Substitutions in a minibinder against an Actinomycetes carrier domain-containing protein

The target is a carrier domain-containing protein from Actinomycetes, possibly a single domain of it.

Target sequence: MDMVSVLKKALSEASEIPVESLQDDAALEQQGISSFQLVTAYVWLENELDISFQGDQMPYSTTVTIAELAKVVEEIRVGA

Starting minibinder: SRETRIKKRVAELAIELMEVRKRDIRASPGMDNSKKIALLAEYDRQIAKLRVEVKALMKEMGIPPN

Co-folded model of the target and the binder:
Amino acid sequence: MDMVSVLKKALSEASEIPVESLQDDAALEQQGISSFQLVTAYVWLENELDISFQGDQMPYSTTVTIAELAKVVEEIRVGA
Amino acid sequence: SRETRIKKRVAELAIELMEVRKRDIRASPGMDNSKKIALLAEYDRQIAKLRVEVKALMKEMGIPPN
């Protein structure tokens, strides 16, 4: 499973930014993604991956890139 | 319903987001204390609104609130 692709799909659903417009190596906030849209994307991921994120383990900063966030989400998914 | 469960979960994580923002405001070295108080109060109002929404959604789902 390519977590970058899955994460882009979730962010696209939450932000209405097309998947093809999302950049792996730019900060979420530079792409117009808010912290609330990030929260919404996490819920989308929970349903797609059939997992439950623990809220105190999730990053809420929008200064991270999609590539960095995908690594964090994958680590959380594997540890679940 | 799935829609109700999703709404509750979004609200729960939004509360966590706002608690993180409050922590960051409390820890800010350059922010004036009266501004900290005002921002923390605004986040508390938003959290209270979200907690009411979570309770309403739990009631709709038939789950007793804690």

All structures and binding effects here are computed rather than measured, and they may be mistaken.

Variant 1. When A14R is introduced, the complex with the target is predicted to be weaker. In the starting design, which is the current lead, Ala14 sits in the binder's first helix and rests against Phe36 of the target. The variant cannot be placed on the target with confidence, so the contacts of Arg14 are unknown. A long, charged side chain probably fits poorly where a methyl group meets an aromatic ring.

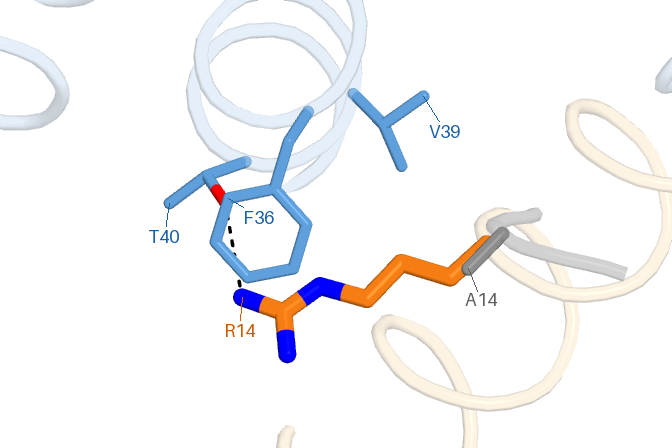
A14R near target Phe36, Val39 and Thr40, with the old side chain in gray, the new one in orange and target residues in blue. Each close-up shows one of several predicted models, with close polar atoms joined by dashes; the description keeps to bonds found in a majority of the models.

Variant 2. Against the target, the E16P variant is predicted to perform worse than the current lead. Binder Glu16 lies against target Gly55, while the proline version has no dependable modelled position. Proline lacks the amide hydrogen that a helix needs, so distortion of the binding helix is a likely cause.

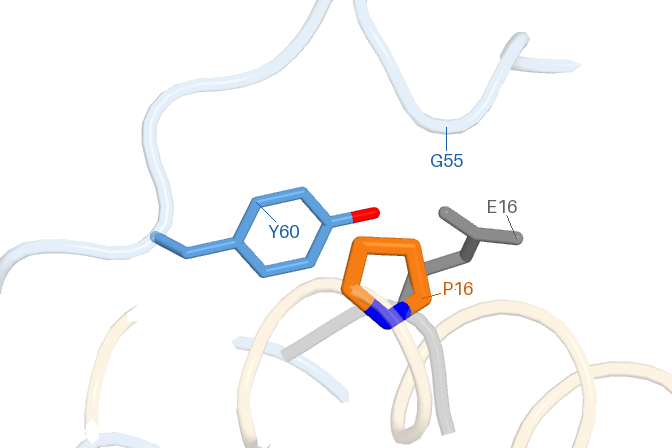
E16P with target Gly55 and Tyr60.

Variant 3. The predicted interaction between the target and the R9E variant suffers greatly. Binder Arg9 lies along target Val43 and Glu46, forms a salt bridge with Glu46 and donates a hydrogen bond to the backbone of target Phe53. No reliable arrangement emerges with glutamate, which could supply neither polar interaction and would bring a negative charge close to Glu46.

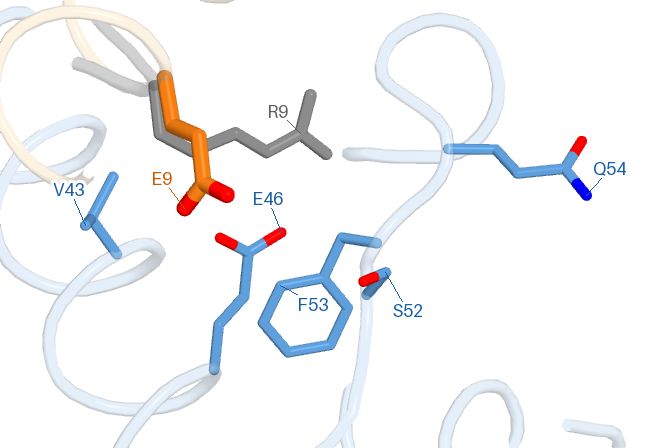
R9E, laid onto the earlier design's pose, with target Val43, Glu46, Ser52, Phe53 and Gln54.

Variant 4. When R9Q/R21W is introduced, the modelled complex is much weaker, and its geometry is uncertain. Glutamine can donate hydrogen bonds, but it is shorter than Arg9 and has no charge to pair with target Glu46. Farther along the helix, a bulky tryptophan replaces the binder's Arg21, which hydrogen bonds to target Ser35. The loss of Arg9 is a plausible cause given R9E, but the two effects cannot be separated.

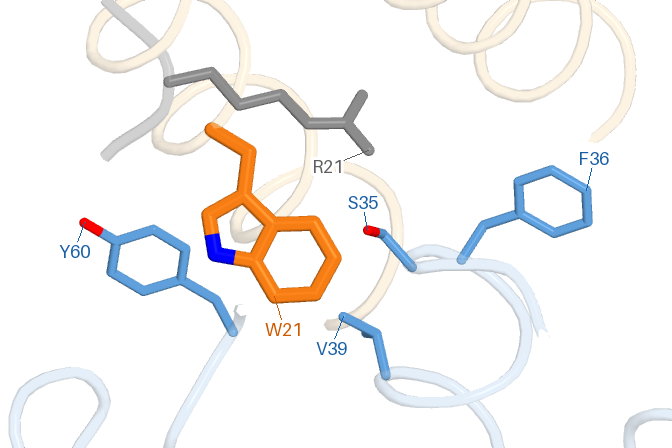
R21W with target Ser35, Phe36, Val39 and Tyr60.

Variant 5. The L13E variant is computed to perform worse than the current lead. Binder Leu13 only grazes target Val39, Tyr42, Val43, Gly55 and Tyr60, and the glutamate version finds no convincing placement. Although the leucine's contacts are light, its surroundings are largely nonpolar, and shielding a carboxylate from water there would probably be costly.

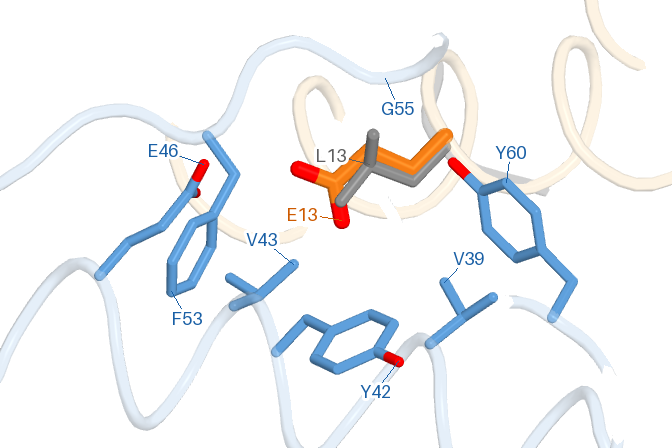
L13E, overlaid on the earlier design's pose, with target Val39, Tyr42, Val43, Glu46, Phe53, Gly55 and Tyr60.

Variant 6. The predicted interaction between the target and the L13K variant suffers. Lysine puts a positive charge where Leu13 faces target Val39, Tyr42 and Val43, and how this variant would sit is unresolved. Since both signs of charge fare worse, the position seems to call for a nonpolar side chain.

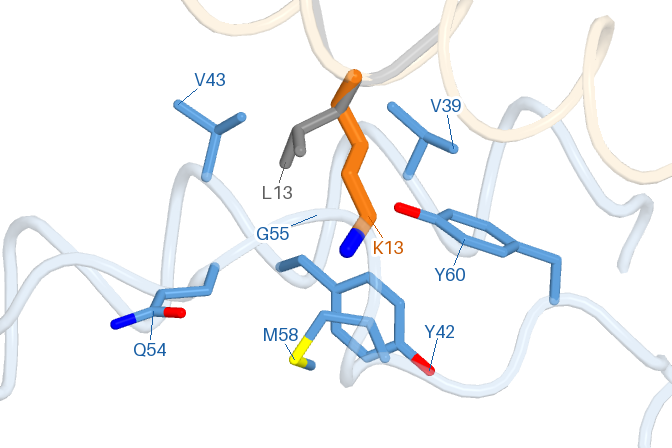
L13K, set on the earlier design's pose, with target Val39, Tyr42, Val43, Gln54, Gly55, Met58 and Tyr60.

Variant 7. With R9K/E16M, the complex is expected to be far weaker. Lysine keeps the charge of Arg9 but lacks its flat guanidinium group, and methionine removes the charge of Glu16 beside target Gly55. The modelled complex is too uncertain to show new contacts, and this pair alone does not reveal which substitution is responsible.

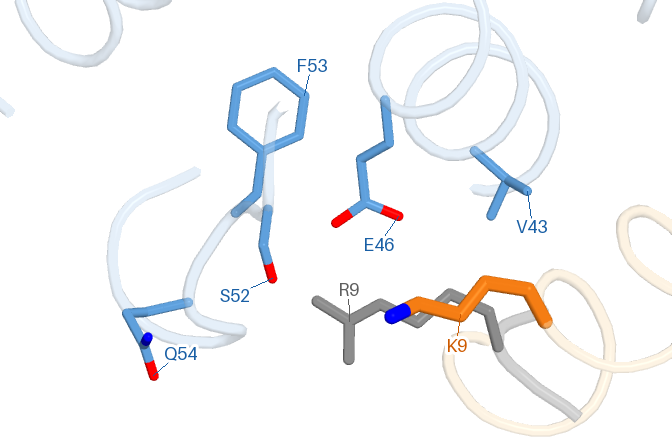
R9K with target Val43, Glu46, Ser52, Phe53 and Gln54.

Variant 8. Against the target, the R9V variant is predicted to do far worse than the current lead, with no well-defined docking. Valine might preserve some of the nonpolar contact between Arg9 and target Val43, but it offers nothing to Glu46 or the Phe53 backbone. Hydrophobic contact alone appears insufficient here.

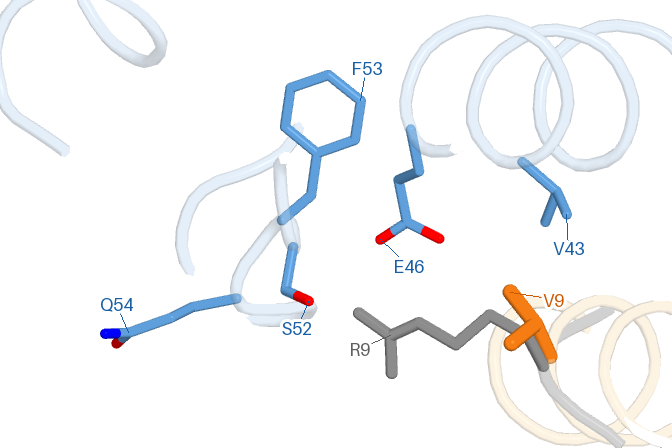
R9V, laid onto the earlier design's pose, with target Val43, Glu46, Ser52, Phe53 and Gln54.

Variant 9. The predicted interaction between the target and the R21I variant is essentially unaffected. The hydrogen bond from binder Arg21 to target Ser35 disappears, and Ile21 leans on target Tyr60 instead. Binder Asp24 gains a hydrogen bond to that tyrosine, while binder Leu17 loses contact with it. These gains and losses may cancel, suggesting that the Ser35 bond is replaceable. The starting design remains the current lead.

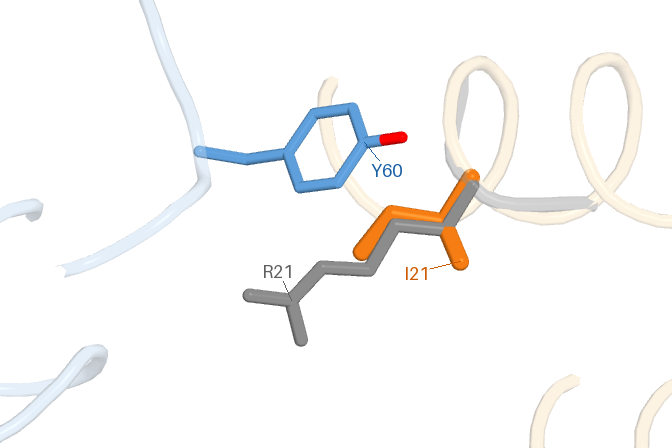
R21I with target Tyr60, the old binder laid onto the new pose.

Variant 10. When L13E/E16M is introduced, the computed complex is weaker, and the binder's position is again in doubt. L13E alone already fares worse, probably by putting a charge against the nonpolar patch around target Val39 and Tyr42. Exchanging Glu16 for methionine next to target Gly55 does not rescue it, though the methionine's own effect is unknown.

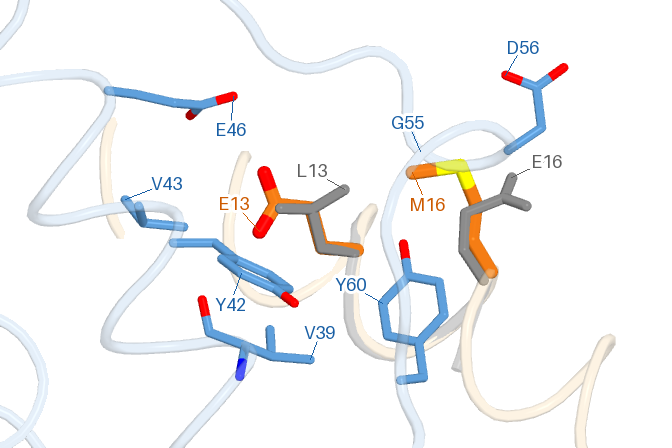
L13E/E16M, overlaid on the earlier design's pose, with target Val39, Tyr42, Val43, Glu46, Gly55, Asp56 and Tyr60.

Variant 11. The R9T variant is expected to perform much worse than the current lead. It yields no trustworthy complex to inspect. Threonine has a hydroxyl, but it is neutral and probably far too short to bridge target Glu46 and the Phe53 backbone as Arg9 does.

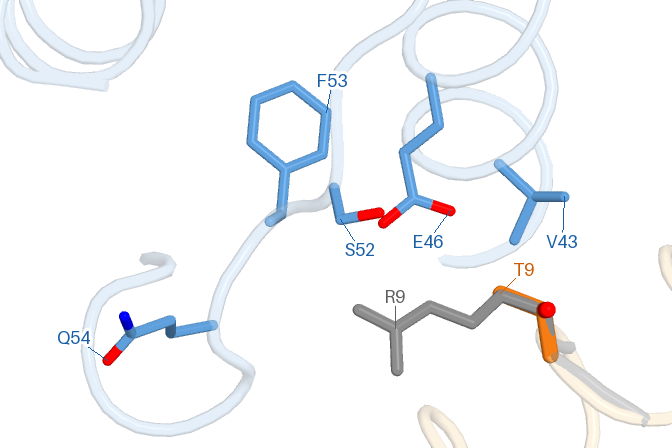
R9T, set on the earlier design's pose, with target Val43, Glu46, Ser52, Phe53 and Gln54.

Variant 12. The modelled interaction between the target and the R9K variant suffers severely, and no reliable placement is found. This substitution is therefore enough to account for the result of variant 7. Positive charge by itself does not replace Arg9. The likely difference is that arginine's longer reach and spread of hydrogen bond donors let it engage target Glu46 and the Phe53 backbone together.

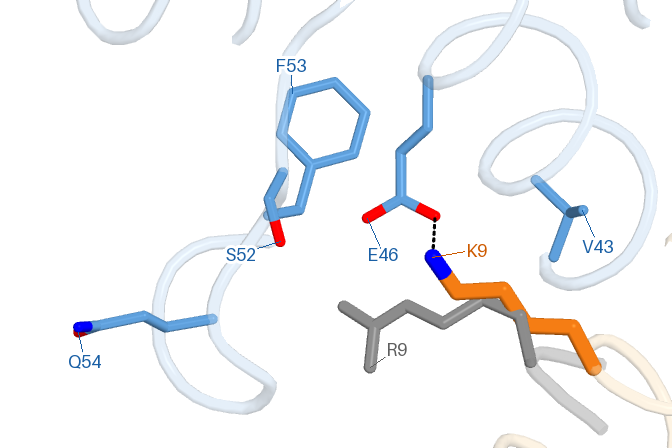
R9K alongside target Val43, Glu46, Ser52, Phe53 and Gln54.

Variant 13. When I6F/D24E is introduced, the complex with the target is predicted to be tighter. Binder Ile6 rests on target Val43, whereas Phe6 also reaches Thr40 and Trp44, covering more of that target helix. Neither Asp24 nor Glu24 of the binder holds a steady contact with the target. The broad aromatic ring is thus the more plausible source of the gain, although neither substitution is tested alone. Both are carried forward in the new current lead.

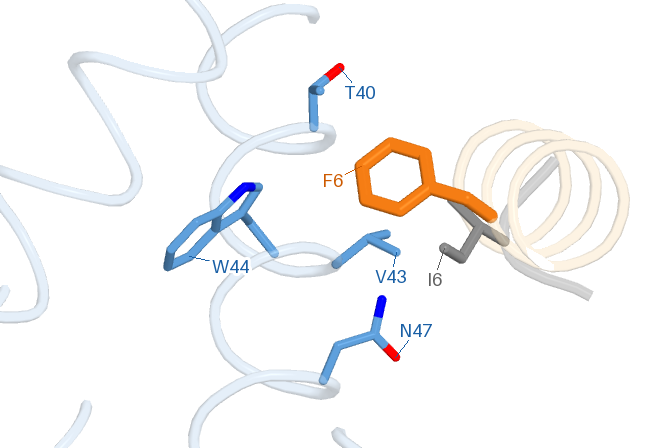
I6F with target Thr40, Val43, Trp44 and Asn47.

Variant 14. Against the target, the R9A/E16Q variant is computed to perform far worse than the current lead, and it has no settled position. Alanine removes everything Arg9 uses to reach target Glu46 and Phe53, while glutamine neutralizes Glu16 beside target Gly55 with little change in size. Earlier single substitutions point to the loss of arginine as the main cause, and the presence of Phe6 does not make up for this pair.

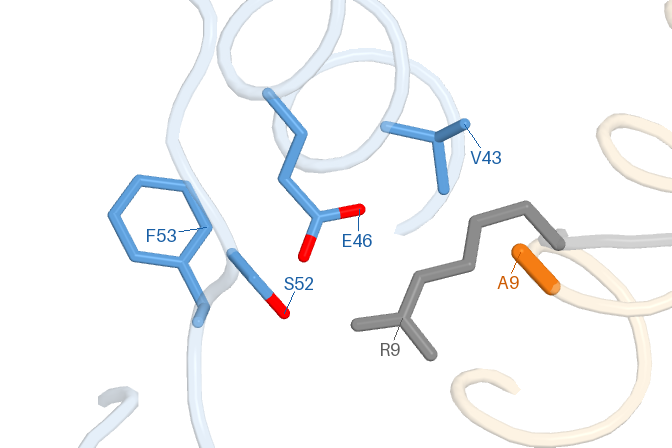
R9A with target Val43, Glu46, Ser52 and Phe53.

Variant 15. The predicted interaction between the target and the F6L/E16S variant is about the same as for the current lead. Leu6 only brushes target Val43 and Asn47, giving up the close fit of Phe6 against Thr40, Val43 and Trp44. Ser16 hydrogen bonds to the backbone of target Gly55, where Glu16 simply lay against it.

Elsewhere, binder Val10 gains contact with target Thr40, and binder Leu13 settles against Val39 and Tyr42. Binder Arg9, Leu17 and Val20 lose their packing with target Glu46, Ser35 and Tyr60, respectively. The changes may offset one another, so neither substitution can be called neutral by itself. The current lead keeps Phe6 and Glu16.

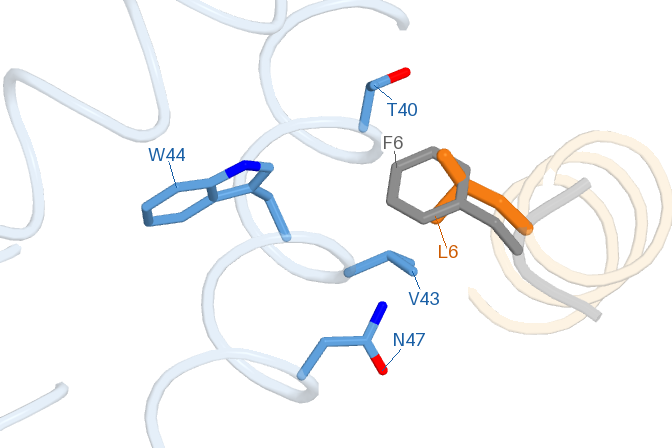
F6L with target Thr40, Val43, Trp44 and Asn47.

Variant 16. When L17M is introduced, the complex is predicted to be much tighter. Binder Met17 touches the same target residues as Leu17 did: Ser35, Val39 and Tyr60. Binder Val10 now also meets target Thr40, and binder Leu13 fits closely against Val39 and Tyr42. The flexible, unbranched methionine may let the helix seat more snugly. However, those added contacts also appear in variant 15 without a net gain, so they do not fully explain the size of the effect. L17M is carried forward.

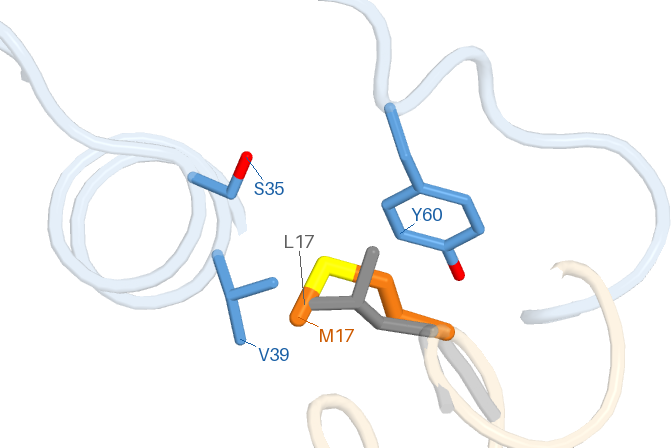
L17M with target Ser35, Val39 and Tyr60.

The best design overall carries I6F/L17M/D24E. It is predicted to bind far better than the starting design, and its interface is modelled with confidence.

Final sequence: SRETRFKKRVAELAIEMMEVRKREIRASPGMDNSKKIALLAEYDRQIAKLRVEVKALMKEMGIPPN

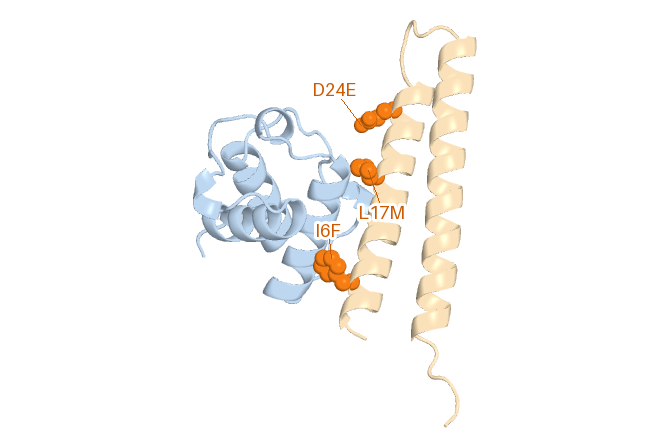
The whole final complex, with the target in pale blue, the binder in pale orange and the side chains that differ from the start as orange spheres.

For this target, the predictions favor a helix that lays a nonpolar face along the target's Phe36 to Trp44 stretch and is anchored by arginine at binder position 9. That arginine pairs with target Glu46 and hydrogen bonds to the Phe53 backbone, and every variant replacing it, even with lysine, is predicted to bind far worse.

On the binder's nonpolar face, the predictions favor methionine at 17 against target Ser35, Val39 and Tyr60, leucine at 13 against Val39 and Tyr42, and a small alanine at 14 against Phe36. Phenylalanine at 6 covers target Thr40, Val43 and Trp44, though its benefit is seen only together with D24E. Binder Val10, against target Phe36, Thr40 and Val43, and Val20, against Asp56 and Tyr60, complete this face but are never varied.

Binder positions 16 and 21 look more accommodating. Serine can stand in for Glu16 beside target Gly55, at least alongside F6L. Isoleucine is tolerated at 21, although the final design keeps arginine, hydrogen bonded to target Ser35 and the Tyr60 backbone. The changes to avoid, by these predictions, are loss of Arg9, a charge of either sign at 13, a long charged side chain at 14 and proline within the helix at 16.